User: The binder covers a patch of helices, strands and loops on a Bacillota DNA polymerase, where hydrophobic side chains flank an acidic cluster.

The target sequence is: MLLQYQKVVILDIEGNSAHAKEELKITQFSAIIIENNEKKEVNFYNRNVNLIPMVVQRLTHLNLAKLKKEGISERRLIQEIYQILKDADVIYAYGYDFDKRMIQLMFDKYHFHLQNMNWVDIQEIAKERLNPKHLNLKALSTELGFNETSFHNSLVDCRAILHIIDYLEAIEPEKVSV

The starting minibinder, 77 residues long, is: MDAIEELAQAFAEFLGQYLAPDAPDAPRAQEIIAAMFRKRINRDRDEFLEFMKQVLAEDPELAREFEEFLAAYRRRQ

This is the structural model for those sequences.
């Protein structure tokens, strides 16, 4: 899952909502990039978000003040995502439907063209190979020994996903020797 | 699917419609927003259920709209 590829990307995304006053946007992008035997974590916020509905703020714990203070421009955010994904051999997420749709929406907006992205859903692999009692990321990763306490941070989600991948590799008979 | 999971999935779909009523491509935007909330269920189910409980308790108008949506949702099942 990790050693068979030259570049692995594990990602997680937060979004706002569509509204008459604001387009649907990525608010936060987090990833763990494994390349050349090195692991790199990235976490970007979108500075160019002008409205987040209260229900979305409550669930994501993101607000406009945080995005303005810590964010980069939306154009730069989408450029960074493109650079990360353009040469990825595999993209891991825990259910990727939202992430894939949002990234494609933002790439269309900024005229980036990236075909043949290799998305792999770790939730489906975990369901098939572990048949766990509970399939949500917090419950499964905690059962497998993951110890971080905050799951409303997309970088923490990436670390939980990597923990599950590491567990799956440790129990698989066909893993590649290093 | 258990009854609690059905309720969470219905609420995610409801929020998709509720948060994108006037989008230029409303059906597409609504589907993406519903997927966003389904991802939250997939992340931490108990947190999403507590979030749903708090929102419905604090916003009676939204709660009334969700009750109407839920009745229609169950008829489609």
């Amino acid at each position: 899952m990790l050693l068979q590829y030259q570049k692995v990307v594990i990602l997680d995304i937060e979004g706002n909502s569509a509204h008459a006053k604001e387009e649907l946007k990525i608010t936060q992008f987090s990833a763990i990039i494994i390349e050349n035997n090195e692991k790199k974590e990235v976490n970007f916020y979108n500075r160019n978000v002008n409205l987040i509905p209260m229900v979305v703020q409550r669930l994501t714990h993101l607000n406009l003040a945080k995005l303005k203070k810590e964010g980069i421009s939306e154009r730069r955010l989408i450029q960074e995502i493109y650079q990360i994904l353009k040469d990825a051999d595999v993209i891991y997420a825990y259910g990727y439907d939202f992430d894939k749709r949002m990234i494609q929406l933002m790439f269309d907006k900024y005229h980036f063209h990236l075909q043949n992205m290799n998305w792999v859903d770790i939730q489906e692999i975990a369901k098939e190979r572990l048949n766990p009692k509970h399939l949500n990321l917090k419950a499964l990763s905690t059962e497998l020994g993951f110890n971080e306490t905050s799951f409303h941070n997309s970088l923490v989600d990436c670390r939980a996903i990597l923990h599950i991948i590491d567990y799956l590799e440790a129990i698989e008979p066909e893993k590649v020797s290093v | 699917m258990d009854a609690i999971e059905e309720l969470a999935q219905a609420f995610a779909e409801f929020l998709g419609q509720y948060l994108a009523p006037d989008a230029p491509d409303a059906p597409r935007a609504q589907e993406i927003i519903a997927a966003m909330f389904r991802k939250r269920i997939n992340r931490d189910r108990d947190e999403f259920l507590e979030f749903m409980k708090q929102v419905l308790a604090e916003d009676p108008e939204l709660a009334r709209e969700f009750e109407e949506f839920l009745a229609a949702y169950r008829r489609r099942q």

How do they meet?

Reply: The binder's second helix makes most of the contacts, supported by its first and third. All structures and binding effects described here are computed, and however reasonable they look, none is measured. Substitutions are always in the binder, and the residues it touches are the target's.

User: What does p.Leu19Phe/p.Phe48Tyr/p.Val55Thr do?

Reply: Leu19 rests against target Ser17, Pro53 and Val55, Phe48 against Leu59, and binder Val55 against target Val55 and Arg58. Predicted affinity is about unchanged, so the starting design remains the current lead. Phe19 keeps the same partners, while positions 48 and 55 largely disengage. New contacts, including a salt bridge from binder Arg28 to Asp108, may compensate.

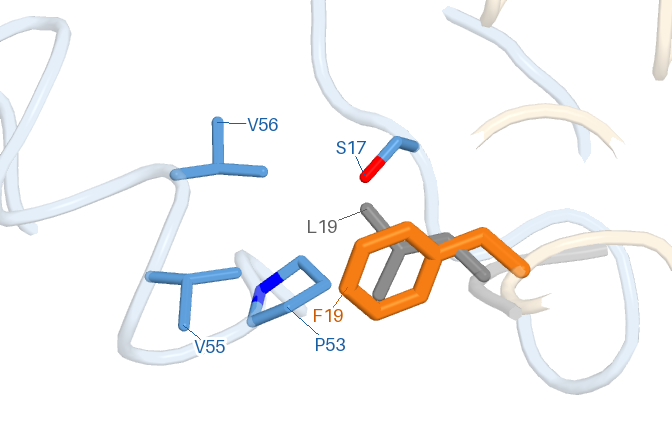
p.Leu19Phe is shown with the old side chain gray, the new one orange, and target Ser17, Pro53, Val55 and Val56 blue. In every panel, a dashed line is a polar contact in that particular model; the discussion ignores those that don't recur across predictions.

User: And p.Ala29Met/p.Ala35Gly/p.Arg40His, in the second helix?

Reply: Ala29 grazes Ala18 and Leu24, Ala35 grazes Phe98, and Arg40 pairs with Glu14 while touching Leu59 and Thr60. The modelled interaction gets stronger, making this the current lead. Met29 settles against Ala18 and Leu24, plausibly burying more hydrophobic surface. His40 hydrogen-bonds to Glu14 and retains the packing, while Gly35 stays marginal. Their contributions cannot be separated.

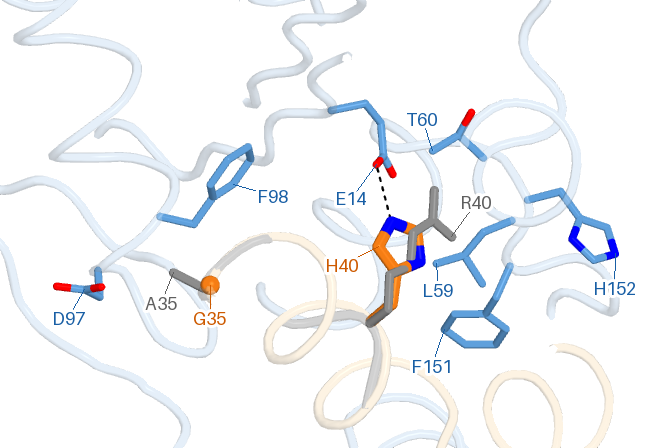
p.Arg40His/p.Ala35Gly appears with target Glu14, Leu59, Thr60 and Phe98.

User: How about p.Ala23Ser/p.Met36Phe/p.Glu47Asp?

Reply: Ala23 brushes Ala18, Met36 lies against Gly15, Asn16, Val56 and Phe98, and Glu47 hydrogen-bonds to His152. Predicted affinity falls. Phe36 trades Asn16 for Thr60, Ser23 has no stable partner, and the shorter Asp47 loses the hydrogen bond. A rigid ring may fit less well than flexible methionine.

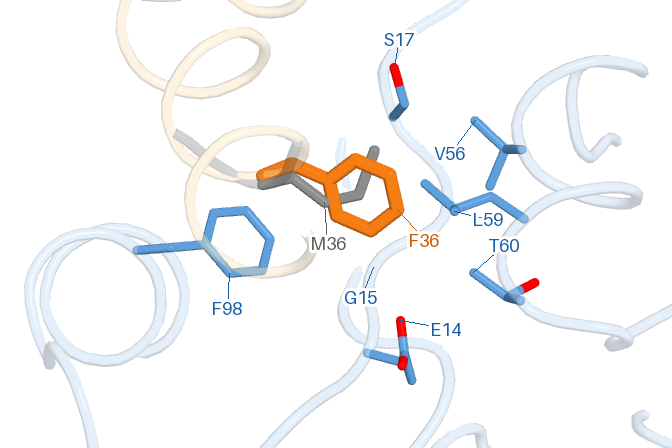
p.Met36Phe is drawn among target Gly15, Val56, Thr60 and Phe98.

User: What happens with p.Leu19Pro/p.Glu31Arg/p.Glu58Asn?

Reply: Leu19 touches target Ser17, Pro53 and Val55, while Glu31 and Glu58 form salt bridges with Arg101 and Arg58, respectively. The calculation disfavors this design. Both bridges vanish, Arg31 puts positive charge beside Arg101, and Pro19 reaches only Ala18. Repulsion and a distorted first helix could both contribute.

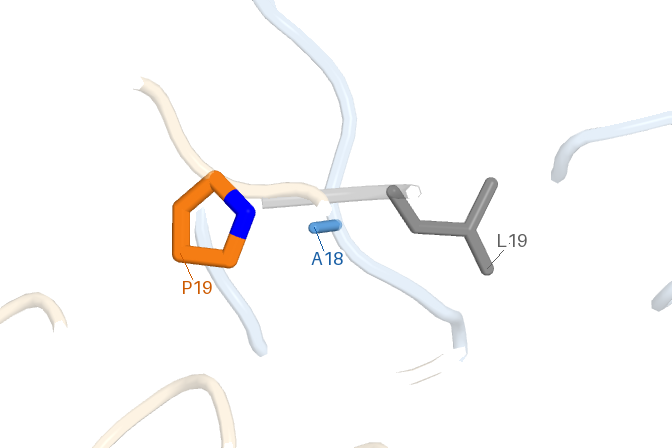
p.Leu19Pro is shown by target Ala18, with the old binder overlaid on the new pose.

User: And p.Pro21Lys/p.Phe51Val/p.Val55Thr?

Reply: Pro21, in a loop, has no regular partner. In the third helix, Phe51 covers target Val55, Arg58 and Leu59, and binder Val55 meets target Val55. The combination is predicted to boost binding and becomes the current lead. Val51 retains Arg58 and Leu59, Thr55 hydrogen-bonds to Arg58, and Lys21 stays free. Binder Leu15 and Ala23 gain contacts, so the smaller Val51 may let the binder settle differently. Thr55 brings no net gain in its earlier combination, so it cannot simply take the credit.

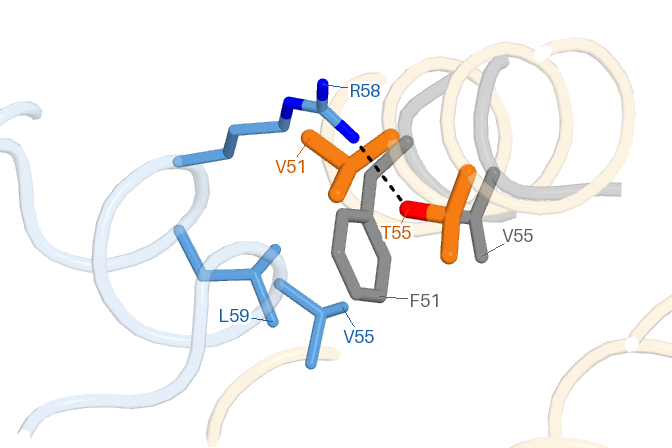
p.Phe51Val/p.Val55Thr appears with target Val55, Arg58 and Leu59.

User: What of p.Ala20Glu/p.Ile32Lys/p.Val51His?

Reply: Binder Ala20 skims Ala18, Ile32 touches Leu24 and Phe98, and Val51 touches Arg58 and Leu59. The modelled interaction gets much weaker. Glu20 adds hydrogen bonds and His51 keeps its neighbours, but Lys32 loses Phe98. Placing polar groups on hydrophobic surface is a likely cost.

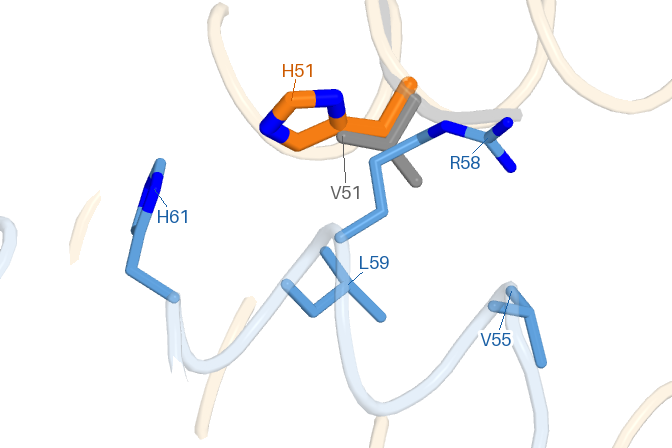
p.Val51His is drawn beside target Val55, Arg58, Leu59 and His61.

User: How does p.Met36Thr/p.Arg43Gln/p.Thr55Ile fare?

Reply: Met36 contacts Gly15, Asn16 and Phe98, and Thr55 bonds to Arg58. Arg43 forms salt bridges with Glu14 and Asp157, and its backbone bonds to those of Leu137 and Lys138. This set is predicted to diminish binding. Gln43 hydrogen-bonds to Asp12 and Asp157 but loses the bridges and the Leu137 link. Thr36 bonds to Ser17 but leaves Gly15 and Asn16, and Ile55 offers only packing. Shorter reach at 36 and the missing backbone bond may matter.

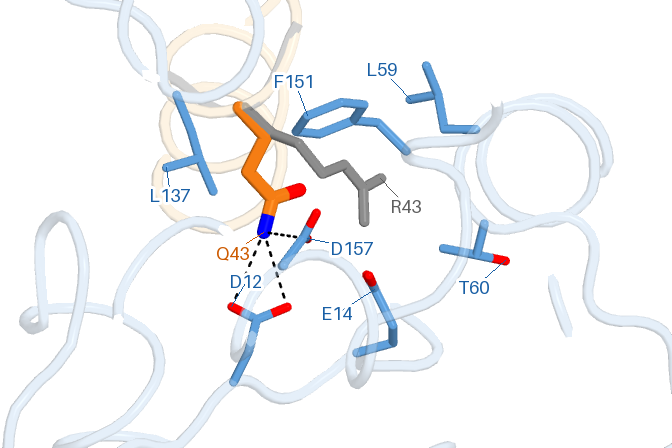
p.Arg43Gln is shown with target Asp12, Glu14, Leu137 and Asp157.

User: And p.Ala20Pro/p.Lys39Arg/p.Arg45Ser?

Reply: Binder Ala20 and Arg45 hardly reach the target, whereas Lys39 bridges Asp12 and Asp99, bonds to the Ile13 backbone and leans on Phe98. Predicted affinity falls sharply. Arg39 keeps all those interactions and the other two stay peripheral, so their contacts do not explain the drop. Proline may strain the first helix, whose contacts shift, or arginine may fit poorly.

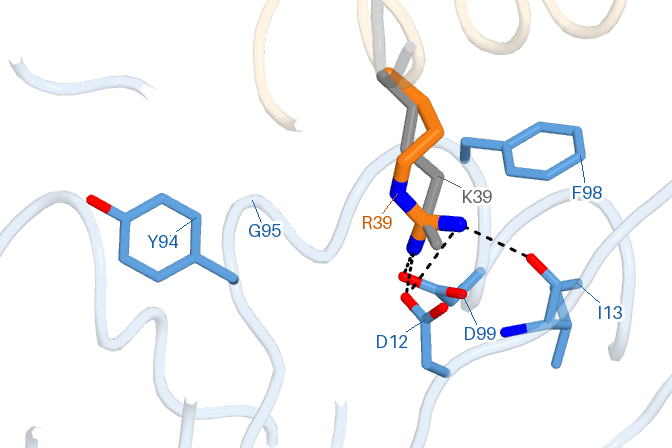
p.Lys39Arg appears among target Asp12, Ile13, Phe98 and Asp99.

User: What about p.Asp44Val/p.Phe48Leu/p.Val51Ser?

Reply: Asp44, in a loop, pairs with Lys138. Phe48 and Val51 share Leu59, with Val51 also touching Arg58. The design is predicted to be severely damaging. Val44 touches Lys138 and Phe151 but cannot form the salt bridge, while Leu48 and Ser51 contact only Leu59. Lost charge pairing and thinner hydrophobic cover probably add up.

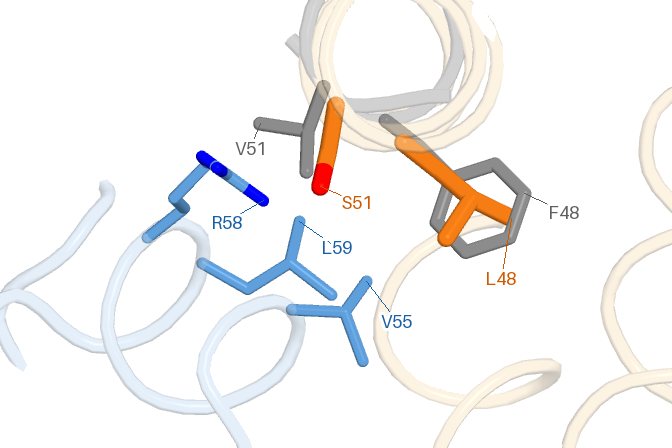
p.Val51Ser/p.Phe48Leu is drawn with target Val55, Arg58 and Leu59.

User: What follows from p.Pro27Lys/p.Met29Asp/p.Arg45Pro?

Reply: Pro27 has no lasting contact, Met29 rests on Ala18 and Leu24, and Arg45 grazes Asn136. These substitutions are predicted to be tolerated, without displacing the current lead. Lys27 stays free, Asp29 keeps Leu24, and Pro45 meets Asn136. Methionine thus seems dispensable here, perhaps because contacts form elsewhere.

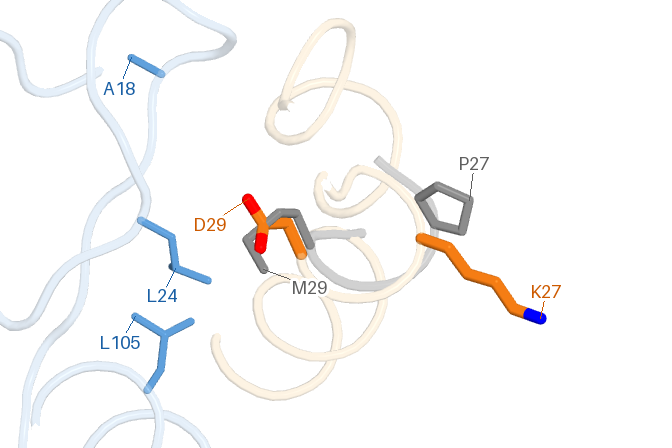
p.Met29Asp/p.Pro27Lys is shown with target Ala18, Leu24 and Leu105.

User: And p.Ala20Met/p.His40Gly/p.Ile41Gln?

Reply: His40 lies against Leu59, while binder Ala20 and Ile41 just brush Ala18 and Asn136. The modelled interaction weakens. Met20 reaches Leu24 and Gln41 stays marginal, but Gly40 nearly loses Leu59. Glycine removes packing surface and may also loosen the helix.

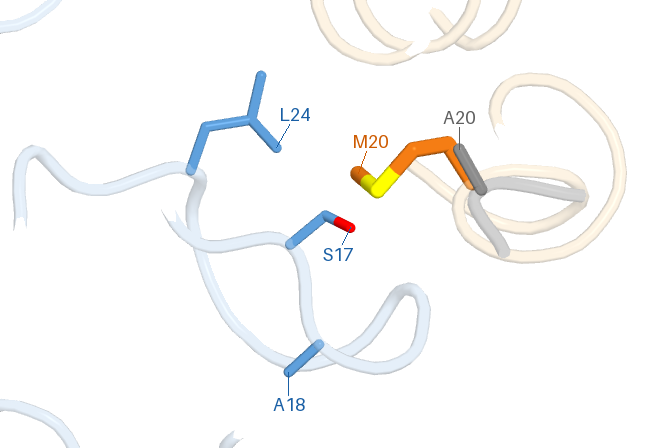
p.Ala20Met appears near target Ser17, Ala18 and Leu24.

User: How about p.Leu19His/p.Glu31Asn/p.Arg43Pro?

Reply: Leu19 touches Pro53, Glu31 pairs with Arg101, and Arg43 holds its salt bridges and backbone bonds. The calculation strongly disfavors this design. His19 adds a bond to Ser17, but Asn31 scarcely reaches Arg101, and Pro43 exchanges every former partner for His134. Proline lacks an amide hydrogen and restricts the backbone, which probably disrupts pairing with Leu137 and Lys138.

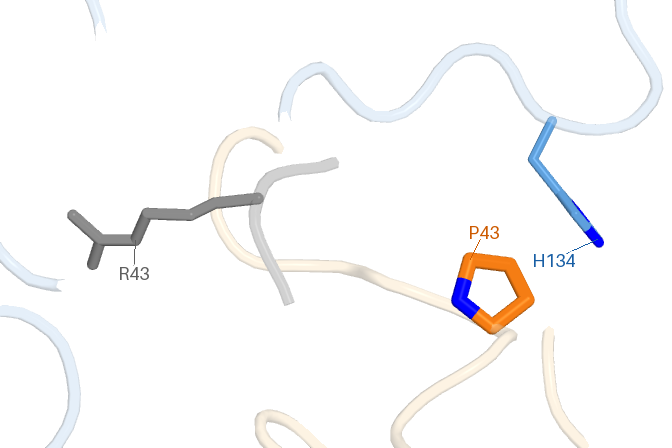
p.Arg43Pro is shown by target His134, with the old binder superimposed on the new pose.

User: What does p.His40Tyr/p.Arg43Glu/p.Arg45Tyr do?

Reply: His40 touches Leu59, Arg43 bridges Glu14 and Asp157, and Arg45 skims Asn136. Predicted affinity holds about level, and the current lead stays. Glu43 faces like charges at Asp12, Glu14 and Asp157, yet keeps both backbone bonds to Leu137 and Lys138. Those bonds may matter more than charge, though the tyrosines could compensate: Tyr40 bonds to Glu14 and touches Leu59 and Thr60, while Tyr45 meets Asn136.

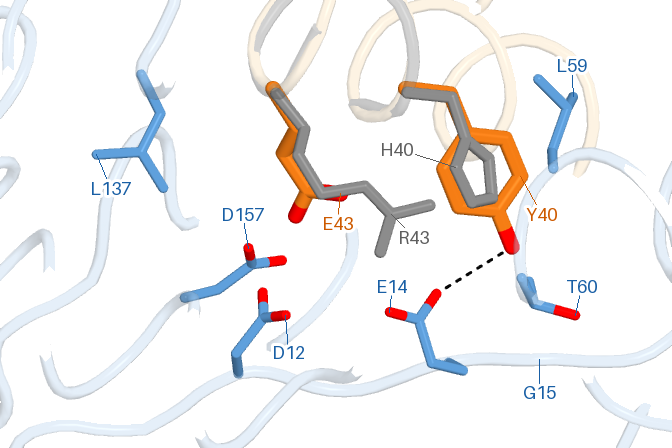
p.Arg43Glu/p.His40Tyr is drawn with target Asp12, Glu14, Leu59 and Asp157.

User: And p.Pro24Val/p.Ile33Val/p.Thr55Gln?

Reply: Pro24 grazes target His19 and Ala20, Ile33 covers Ser17, Ala18 and Leu24, and Thr55 bonds to Arg58. The calculation shows no clear preference, so nothing carries forward. Val24 disengages, Val33 keeps only Leu24, and Gln55 moves to target Val55. The lost contacts appear nonessential.

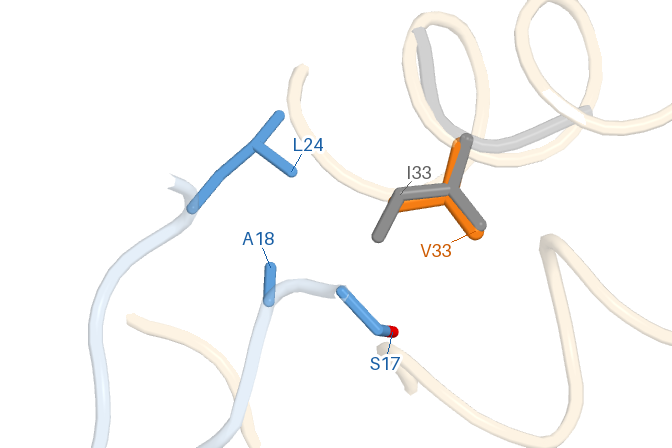
p.Ile33Val appears beside target Ser17, Ala18 and Leu24.

User: What of p.Leu15Ala/p.Leu19Ile/p.Met29Pro?

Reply: Leu15 contacts target Val55, Leu19 meets Pro53, and Met29 covers Ala18 and Leu24. This combination is predicted to diminish binding greatly. Ala15 and Pro29 lose their partners, Ile19 shifts to Ser17, and binder Lys39 loses its bond to Ile13. Since aspartate is tolerated at 29, proline may do harm by disturbing the second helix.

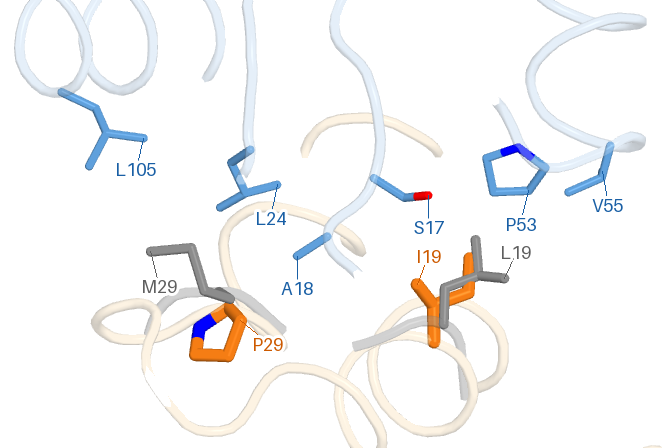
p.Leu19Ile/p.Met29Pro is shown with target Ser17, Ala18, Leu24 and Pro53.

User: How does p.Ile32Leu/p.Ile33Leu/p.Thr55Ser compare?

Reply: Ile32 touches Leu24 and Phe98, Ile33 touches Ser17, Ala18 and Leu24, and Thr55 bonds to Arg58. The modelled interaction is much the same, leaving the current lead in place. Leu32 keeps both partners and adds Arg101, Leu33 retains only Ser17, and Ser55 preserves the bond. Similar chemistry probably suffices.

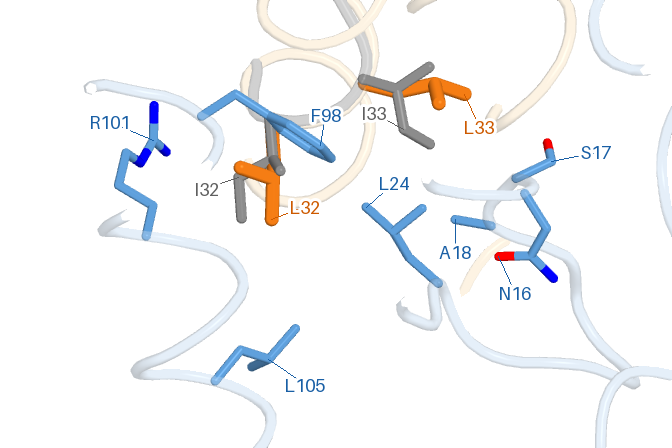
p.Ile32Leu/p.Ile33Leu is drawn among target Ser17, Leu24, Phe98 and Arg101.

User: And p.Leu15Phe/p.Asp22Glu/p.Glu31Ser?

Reply: Leu15 meets target Val55, Asp22 brushes target Ala20, and Glu31 pairs with Arg101. The set is predicted to be tolerated but is not kept. Phe15 and Glu22 keep the same neighbours, and Ser31 hydrogen-bonds to Arg101, perhaps standing in for the salt bridge.

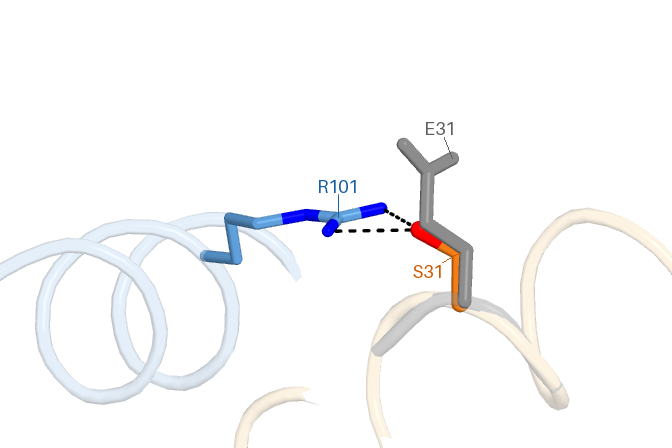
p.Glu31Ser appears with target Arg101.

User: What happens with p.Ala3Pro/p.Leu15Val/p.Phe69Gln?

Reply: Of these, only Leu15 consistently touches the target, at Val55. Predicted affinity hardly moves, and the current lead stands. None of the new residues makes a lasting contact, suggesting that packing from position 15 is optional.

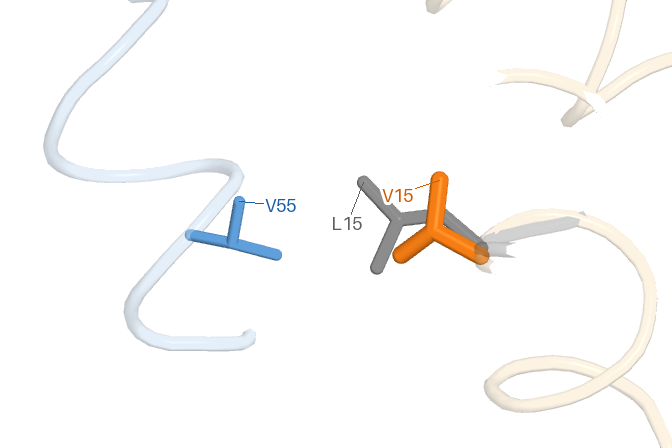
p.Leu15Val is shown with target Val55.

User: Which design comes out best, and what does this target want?

Reply: The calculation favors the design combining p.Ala29Met/p.Ala35Gly/p.Arg40His with p.Pro21Lys/p.Phe51Val/p.Val55Thr, and its interface is predicted with confidence.

Its sequence is: MDAIEELAQAFAEFLGQYLAKDAPDAPRMQEIIAGMFRKHINRDRDEFLEVMKQTLAEDPELAREFEEFLAAYRRRQ

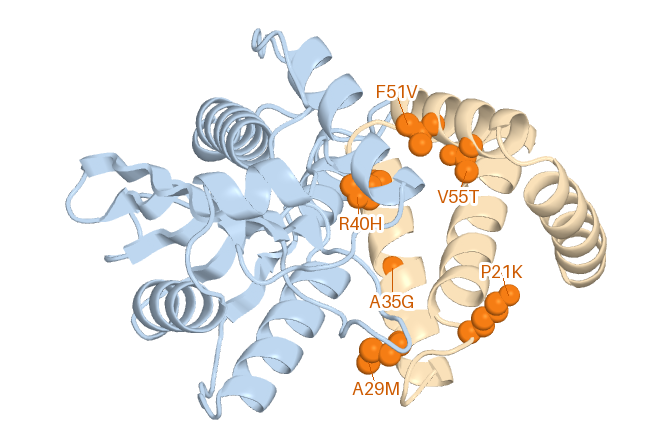
The whole complex shows the target pale blue and the binder pale orange, with side chains that differ from the start as orange spheres.

Because the substitutions come in groups, preferences at single positions are inferences. The predictions favor a second helix with an aliphatic residue at 32 against target Leu24 and Phe98, flexible methionine at 36, and lysine at 39 between Asp12 and Asp99. Histidine or tyrosine suits 40, beside Leu59, and methionine at 29 is plausible but replaceable. At 43, arginine complements the acidic cluster, though backbone pairing with Leu137 and Lys138 tracks the outcomes better than charge does.

Further along, they favor binder Asp44 opposite Lys138, hydrophobic cover of Leu59 from 48 and 51, and a small hydroxyl side chain at 55 as an option for Arg58. They disfavor designs with proline at 19, 20, 29 or 43, positive charge at 31 or 32, glycine at 40, or a polar residue at 51.